User: An aspartate on a strand, grouped with other aspartates beside a hydrophobic surface, marks this site on a nucleotidyltransferase family protein from Micrococcales. How does the starting nanobody meet it?

Target: MGTVTRQSESLRAAIACHRDALDAILARYAATNPRIFGSVARGDATPDSDIDLMVDLLPRRGNELLRVSGIAEELSEVLGTRVDVVTASLLRGEVSSTALADLVRV

Starting nanobody: QVQLQESGGGLVQPGGSLRLSCAASGSISRSYVMGWYRQAPGKQREPVAISFSRRLAFYAEPVKGRFTISRDNAQNKVYLQMNSLKPEDTAVYYCWLLDVKSREISWGQGTQVTVSS

Modelled complex:
Amino acid sequence: MGTVTRQSESLRAAIACHRDALDAILARYAATNPRIFGSVARGDATPDSDIDLMVDLLPRRGNELLRVSGIAEELSEVLGTRVDVVTASLLRGEVSSTALADLVRV
Amino acid sequence: QVQLQESGGGLVQPGGSLRLSCAASGSISRSYVMGWYRQAPGKQREPVAISFSRRLAFYAEPVKGRFTISRDNAQNKVYLQMNSLKPEDTAVYYCWLLDVKSREISWGQGTQVTVSS
């Protein structure tokens, strides 16, 4: 039985405490199926650790790069800790040229 | 207001390497995206490599496997290691930052990379 760090427990509690805000943020970005991974999920987070969150994005609801970045920003504000948000497809490098072009036009 | 300071460009022979560096300063939000775009003569500015976070980066197809982007969030820096350089990599390389909260985009002044034998 491994020991869960105090930081991991604190971050898990913060996520649970703010679940309604998390759900509201995800809904505004048309994102679903949130799941924590990385050090918080393993229980070995330190004070320097980010929260790693994977989501699914509903298709055709806007630029996926801006959506994951926006979720990350809003959750970081709510939780007081840096949040990294990804999707499986973005981790595989599946990014359209249109999504990248929109970044320079913002 | 964000200021970007680039370094590391220059002239190199085909097959050579260069490392670009960019430091961001000023009022930067907690969440920001940094990366590199390039513009060759007569072409539109195009993305090269973009670091979205510690876990998420994008590379344009022509540079995959040859270029590596990395970032230092503590110092607000981004680096581009360019290996196996080819003449078609010749361009002005621009550091780029998107502040996610303000949605403001900042550009560096650009640094020339020339790959020529």

Model: Every structure and binding outcome here is computed, not measured. With each chain numbered sequentially, that aspartate is target Asp84, and binder Arg54 in CDR2 forms salt bridges with it and target Asp50 and Asp52. CDR1 meets the helix bearing target Glu73, while CDR3 and the framework cover target Leu103 and Val104.

User: I'm worried that aspartate in place of binder Ser31 might wreck binding. Should I be?

Model: Yes, binding is predicted to worsen greatly. This CDR1 serine hydrogen-bonds to target Glu73, and the mutant cannot be placed reliably. Repulsion between the carboxylates is a plausible cause.

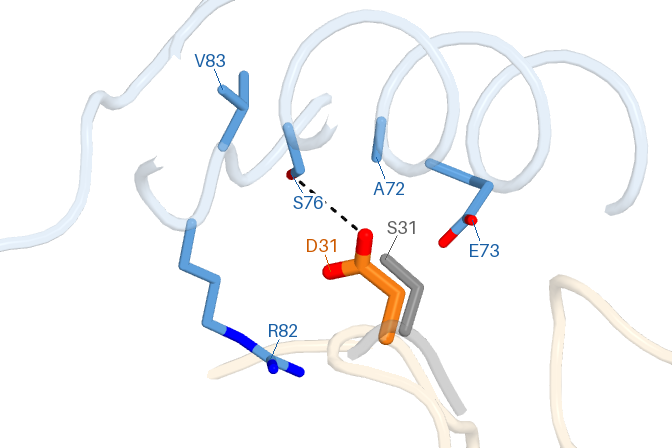
Aspartate (orange) in place of Ser31 (gray), with target residues including Glu73 and Arg82 in blue. These views use one predicted model apiece and draw its polar contacts as dashes; the text follows the consensus of the predictions, so the two can differ.

User: Is tyrosine in place of Ser31 a gain or a loss?

Model: A predicted gain, and it becomes the working design. The contacts don't explain why: tyrosine gives up the hydrogen bonds to target Glu73 without finding a stable partner, and binder Lys101 loses its salt bridge to target Glu77.

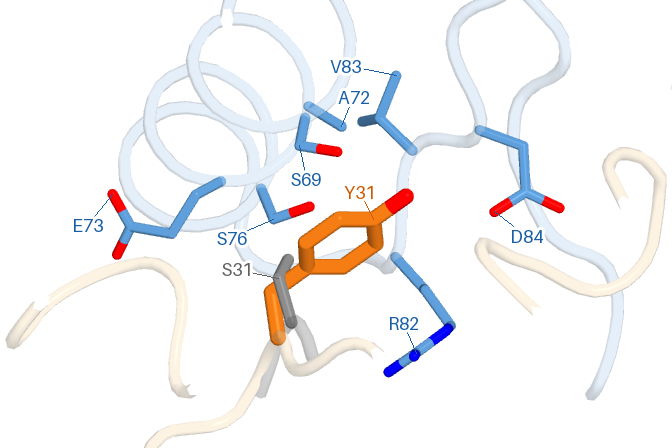
Tyrosine in place of Ser31, with target Ala72, Glu73 and Ser76.

User: Is it true that aspartate in place of Ser53 leaves binding unaffected?

Model: No, predicted binding drops sharply. This CDR2 serine grazes target Asp84, so the edit probably puts like charges together. No dependable binding arrangement emerges.

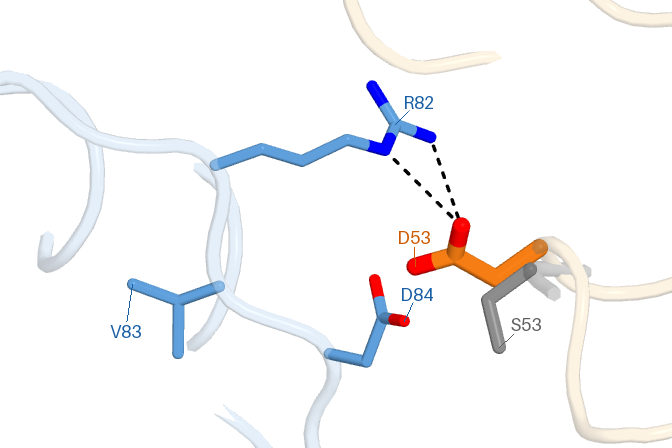
Aspartate in place of Ser53, with target Arg82, Val83 and Asp84.

User: Does tryptophan in place of Arg30 make a better binder than the working design?

Model: No, they are predicted to be on par, so arginine stays. It has no lasting contact, whereas tryptophan lies against target Ser76, Glu77 and Gly80 through Arg82, with backbone hydrogen bonds to Glu73 and Arg82. Covering more surface need not help.

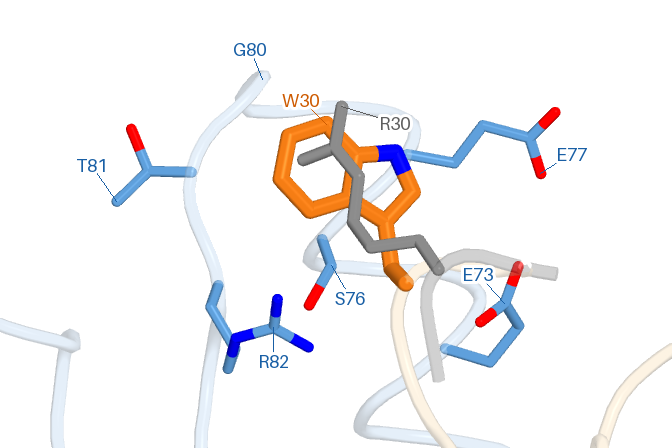
Tryptophan in place of Arg30, with target Ser76, Glu77 and Arg82.

User: Should I worry about glutamine in place of binder Val100?

Model: Yes, binding is expected to weaken. This CDR3 valine rests on target Ser69 and Glu73, and the mutant's placement is uncertain. A longer, polar side chain may fit that helix less well.

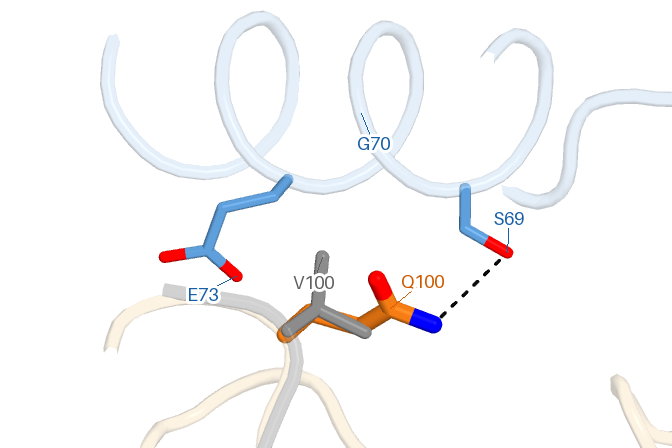
Glutamine in place of Val100, with target Ser69, Gly70 and Glu73.

User: Would you call leucine in place of Val33 a gain or a loss?

Model: A computed gain, and it joins Tyr31 in the working design. Valine only brushes target Ser69, while leucine reaches from CDR1 to target Leu66, Ser69 and Leu103, probably filling a largely hydrophobic gap. Binder Phe52 also trades target Leu103 for Leu90.

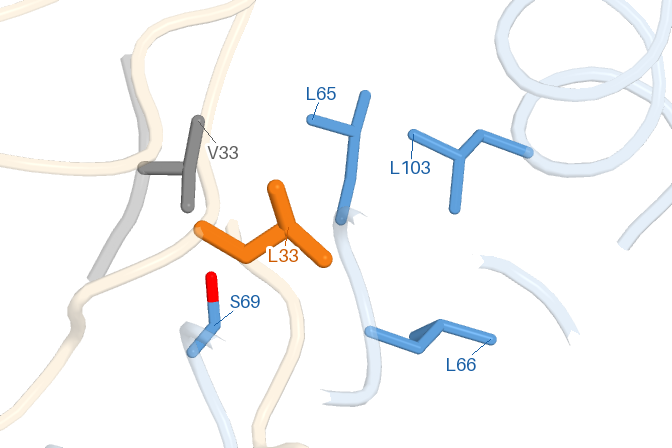
Leucine in place of Val33, with target Leu66, Ser69 and Leu103.

User: Would glycine in place of Arg30 leave binding unchanged?

Model: No, modelled binding drops. Arginine only skims target Glu73, but with glycine, which has no stable contact, the binder shifts: its Tyr31 replaces Tyr32 against target Ala72 and Glu73. Added loop flexibility may be responsible.

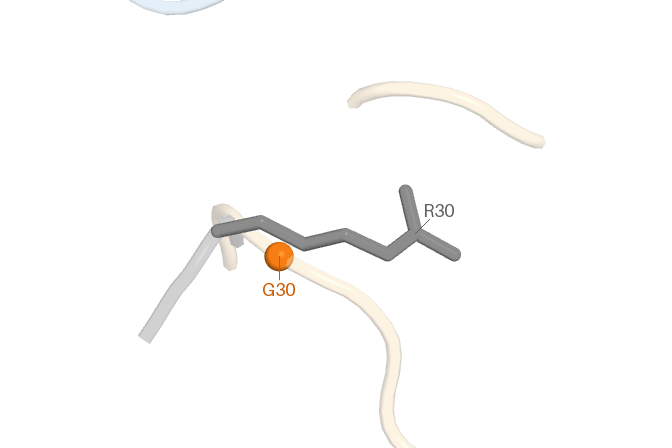
Glycine in place of Arg30, with no target residue near enough to draw.

User: Does glutamate in place of Ser29 beat the working design?

Model: No, they are level in the predictions, and serine stays. Serine has no steady partner, while glutamate forms a salt bridge with target Arg82. The cost of taking both charges out of water may cancel the benefit.

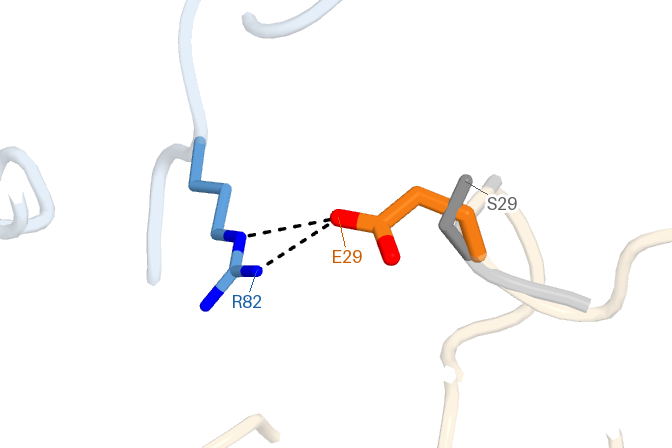
Glutamate in place of Ser29, with target Arg82.

User: Is phenylalanine in place of Tyr32 a cause for concern?

Model: No, it is predicted to leave binding alone, and is not kept. Removing the hydroxyl costs a hydrogen bond to the backbone of target Val83, but the ring still covers Ser69, Ala72 and Glu73 and adds Ser76 and Arg82. The hydroxyl seems dispensable.

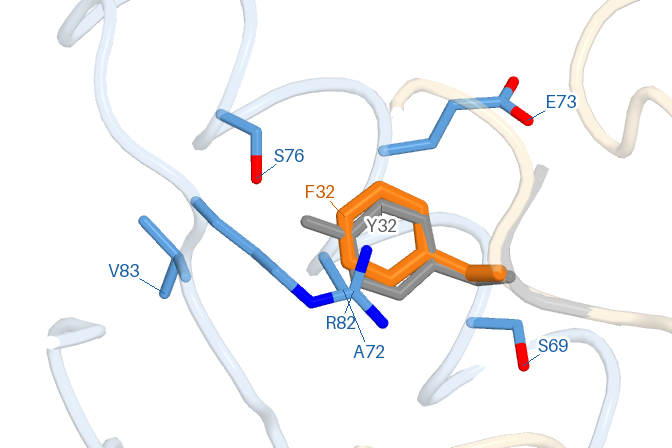
Phenylalanine in place of Tyr32, with target Ala72, Glu73 and Val83.

User: Take asparagine in place of Arg30 with tyrosine in place of Arg55. Gain or loss?

Model: A large predicted loss. Asparagine merely grazes target Arg82. Tyrosine touches target Phe37, Val86 and Leu91 and hydrogen-bonds to Asp52, but binder Arg55's salt bridges to target Asp52 and Asp84 are gone. Lost charge pairing is a plausible cause, though the edits are not separated.

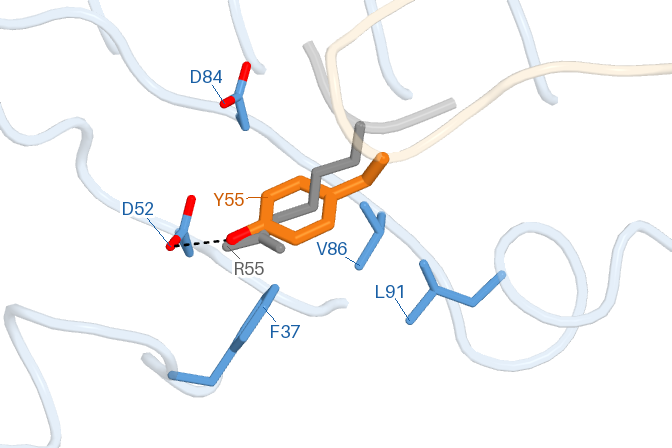
Tyrosine in place of Arg55, with target Phe37, Asp52 and Asp84.

User: Is binding unaffected by threonine in place of binder Lys101?

Model: No, it is predicted to fall steeply. This CDR3 lysine makes only glancing contact with target Glu73, which hardly explains why the mutant has no reliable placement. Its charge may matter near target Glu73 and Glu77.

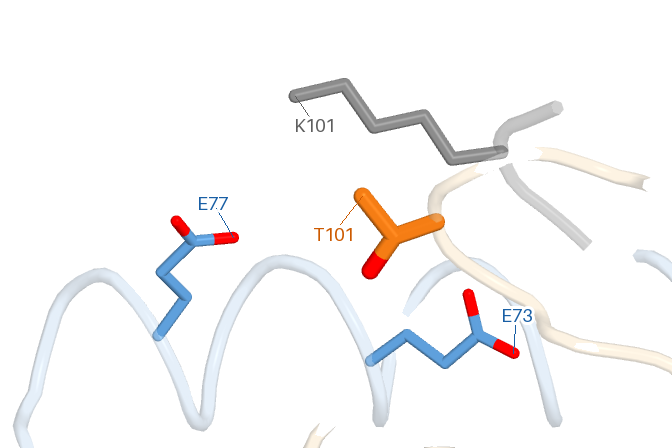
Threonine in place of Lys101, laid onto the earlier design's pose, with target Glu73 and Glu77.

User: Is the mutant with methionine in place of Phe58 better than the working design?

Model: No, computed binding is comparable, so phenylalanine stays. Its ring, in CDR2, meets target Leu65, Leu90, Gly93 and Val95; methionine meets target Leu65, Val95 and Leu100. This hydrophobic patch appears to accept different shapes.

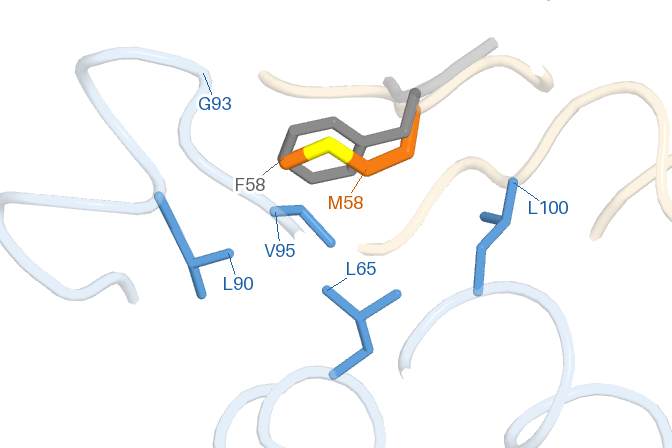
Methionine in place of Phe58, with target Leu65, Val95 and Leu100.

User: Should I worry about arginine in place of binder Phe52?

Model: Yes, binding is predicted to worsen. Phenylalanine nestles against target Leu65, Val68 and Leu90. Arginine instead forms a salt bridge with target Asp84 and hydrogen bonds to Ser69 and the Val68 and Val85 backbones. These apparently fail to repay the lost hydrophobic contact.

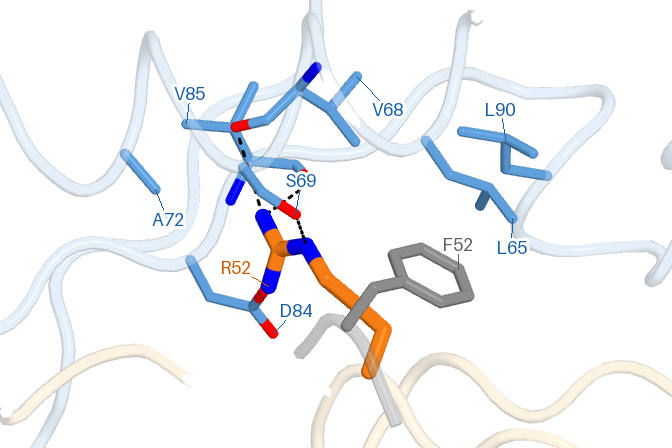
Arginine in place of Phe52, with target Leu65, Val68 and Asp84.

User: Is lysine in place of Arg55, with tyrosine in place of Phe58, a gain or a loss?

Model: A predicted wash, and neither is carried forward. Lysine keeps the salt bridge to target Asp52, though not to Asp84. Tyrosine holds target Val95 and gains Leu100 while leaving Leu65, Leu90 and Gly93. Preserving the charge and the ring may be enough.

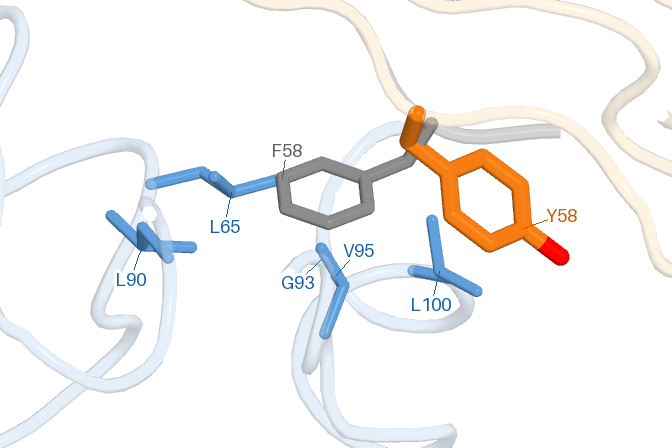
Tyrosine in place of Phe58, with target Leu90, Val95 and Leu100.

User: Is it true that arginine in place of Leu33 makes no difference?

Model: No, expected binding drops a long way. Arginine hydrogen-bonds to target Ser69 but gives up target Leu66 and Leu103. A charge probably sits badly between those leucines.

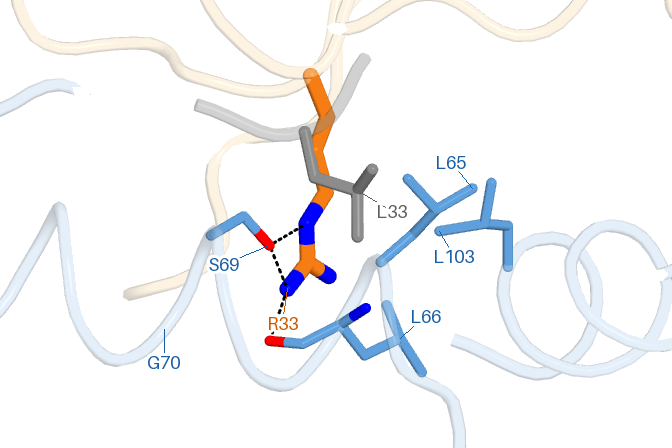
Arginine in place of Leu33, with target Leu66, Ser69 and Leu103.

User: Does tyrosine in place of Phe58, alone, improve on the working design?

Model: No, they are modelled as on par, and phenylalanine remains. Tyrosine again keeps target Val95 and trades the ring's other contacts for target Leu100. Since this is neutral alone, the lysine paired with it earlier was probably near neutral too.

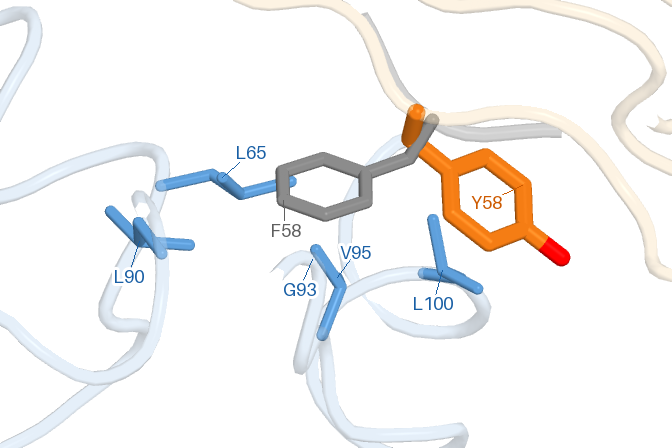
Tyrosine in place of Phe58, with target Leu65, Val95 and Leu100.

User: Should I worry about lysine in place of Arg30 together with valine in place of Phe52?

Model: No, predicted binding improves greatly, and both enter the working design. Lysine makes a backbone hydrogen bond to target Arg82, while valine keeps only target Leu65 among phenylalanine's partners. Binder Tyr31 takes over from Tyr32 against target Ala72 and Glu73, but that swap also occurs in poorer mutants, so it cannot alone explain the gain. Neither edit can be credited separately.

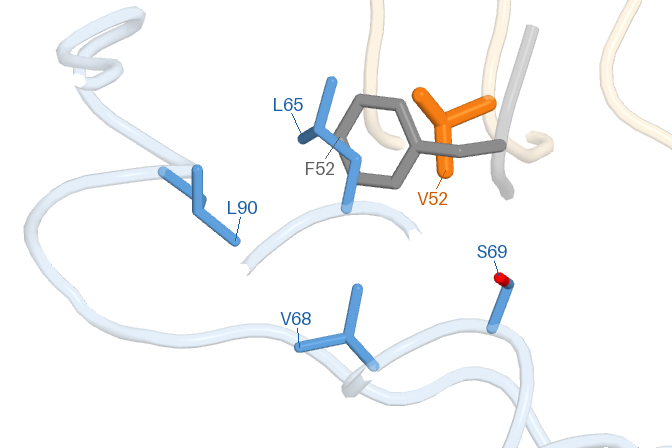
Valine in place of Phe52, with target Leu65, Val68 and Leu90.

User: Is glycine in place of Arg55 a gain or a loss?

Model: A large computed loss. Arginine lies against target Phe37 and Val86 and pairs with Asp52, and glycine keeps none of this. Binder Lys30 also loses its bond to target Arg82, suggesting that the disturbance spreads to CDR1.

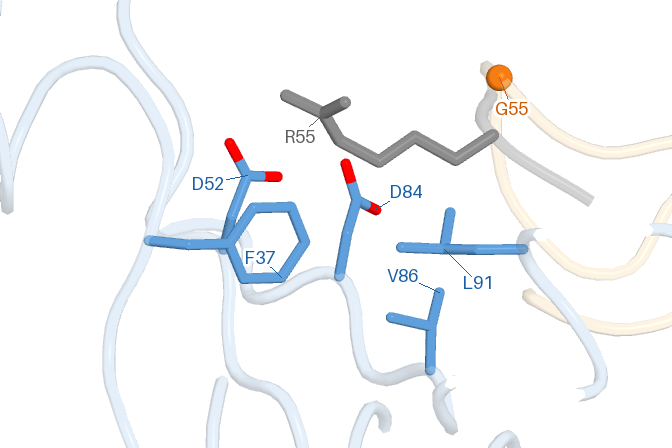
Glycine in place of Arg55, with target Phe37, Asp52 and Val86.

User: Would valine in place of Leu33, with leucine in place of binder Arg103, leave binding unaffected?

Model: No, it is predicted to drop sharply. Local contacts hardly explain it: binder position 33 loses a faint touch on target Leu65, and position 103 still meets target Val106. Binder Lys30 and Tyr31 lose contacts too. Valine's earlier showing makes it a suspect, but either edit could contribute.

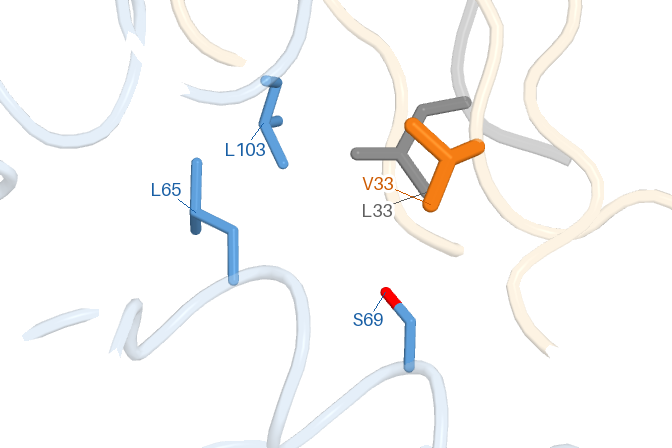
Valine in place of Leu33, with target Leu65, Ser69 and Leu103.

User: Which design is best overall, and what does this target want?

Model: The best has lysine in place of Arg30, tyrosine in place of Ser31, leucine in place of Val33 and valine in place of Phe52. It is predicted to bind far better than the start, with a confidently modelled interface.

Final nanobody: QVQLQESGGGLVQPGGSLRLSCAASGSISKYYLMGWYRQAPGKQREPVAISVSRRLAFYAEPVKGRFTISRDNAQNKVYLQMNSLKPEDTAVYYCWLLDVKSREISWGQGTQVTVSS

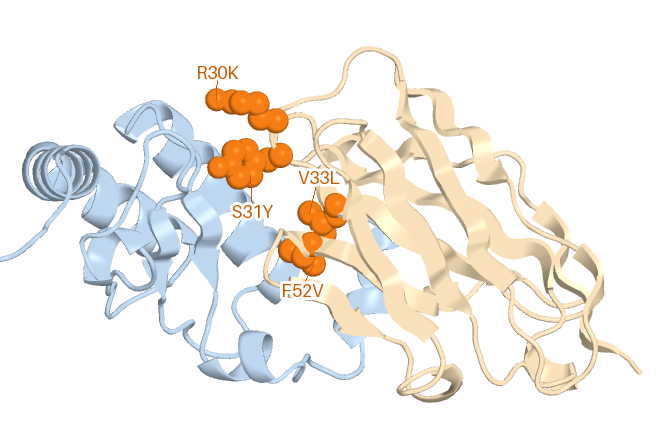
The final complex, with the target pale blue, the binder pale orange and side chains that differ from the start as orange spheres.

The predictions favor positive charge facing the target's acids: binder Arg54 at target Asp50, Asp52 and Asp84, arginine or probably lysine at binder position 55, and binder Lys101 by target Glu73 and Glu77.

They also favor nonpolar side chains along the helix from target Leu65 to Glu73: leucine at binder position 33, valine at 100, and valine at 52 when paired with Lys30. Tyrosine suits binder position 31, while 58 accepts phenylalanine, tyrosine or methionine. Binder Leu56 covers target Val86, Leu90 and Leu91, and binder Trp96, Ile105 and Trp107 cover the patch around target Leu103 and Val104, though no mutant tests these.

The predictions disfavor aspartate at binder positions 31 and 53, arginine at 33 and 52, glycine at 30 and 55, glutamine at 100 and threonine at 101. An extra salt bridge or broader contact does not by itself promise better predicted binding.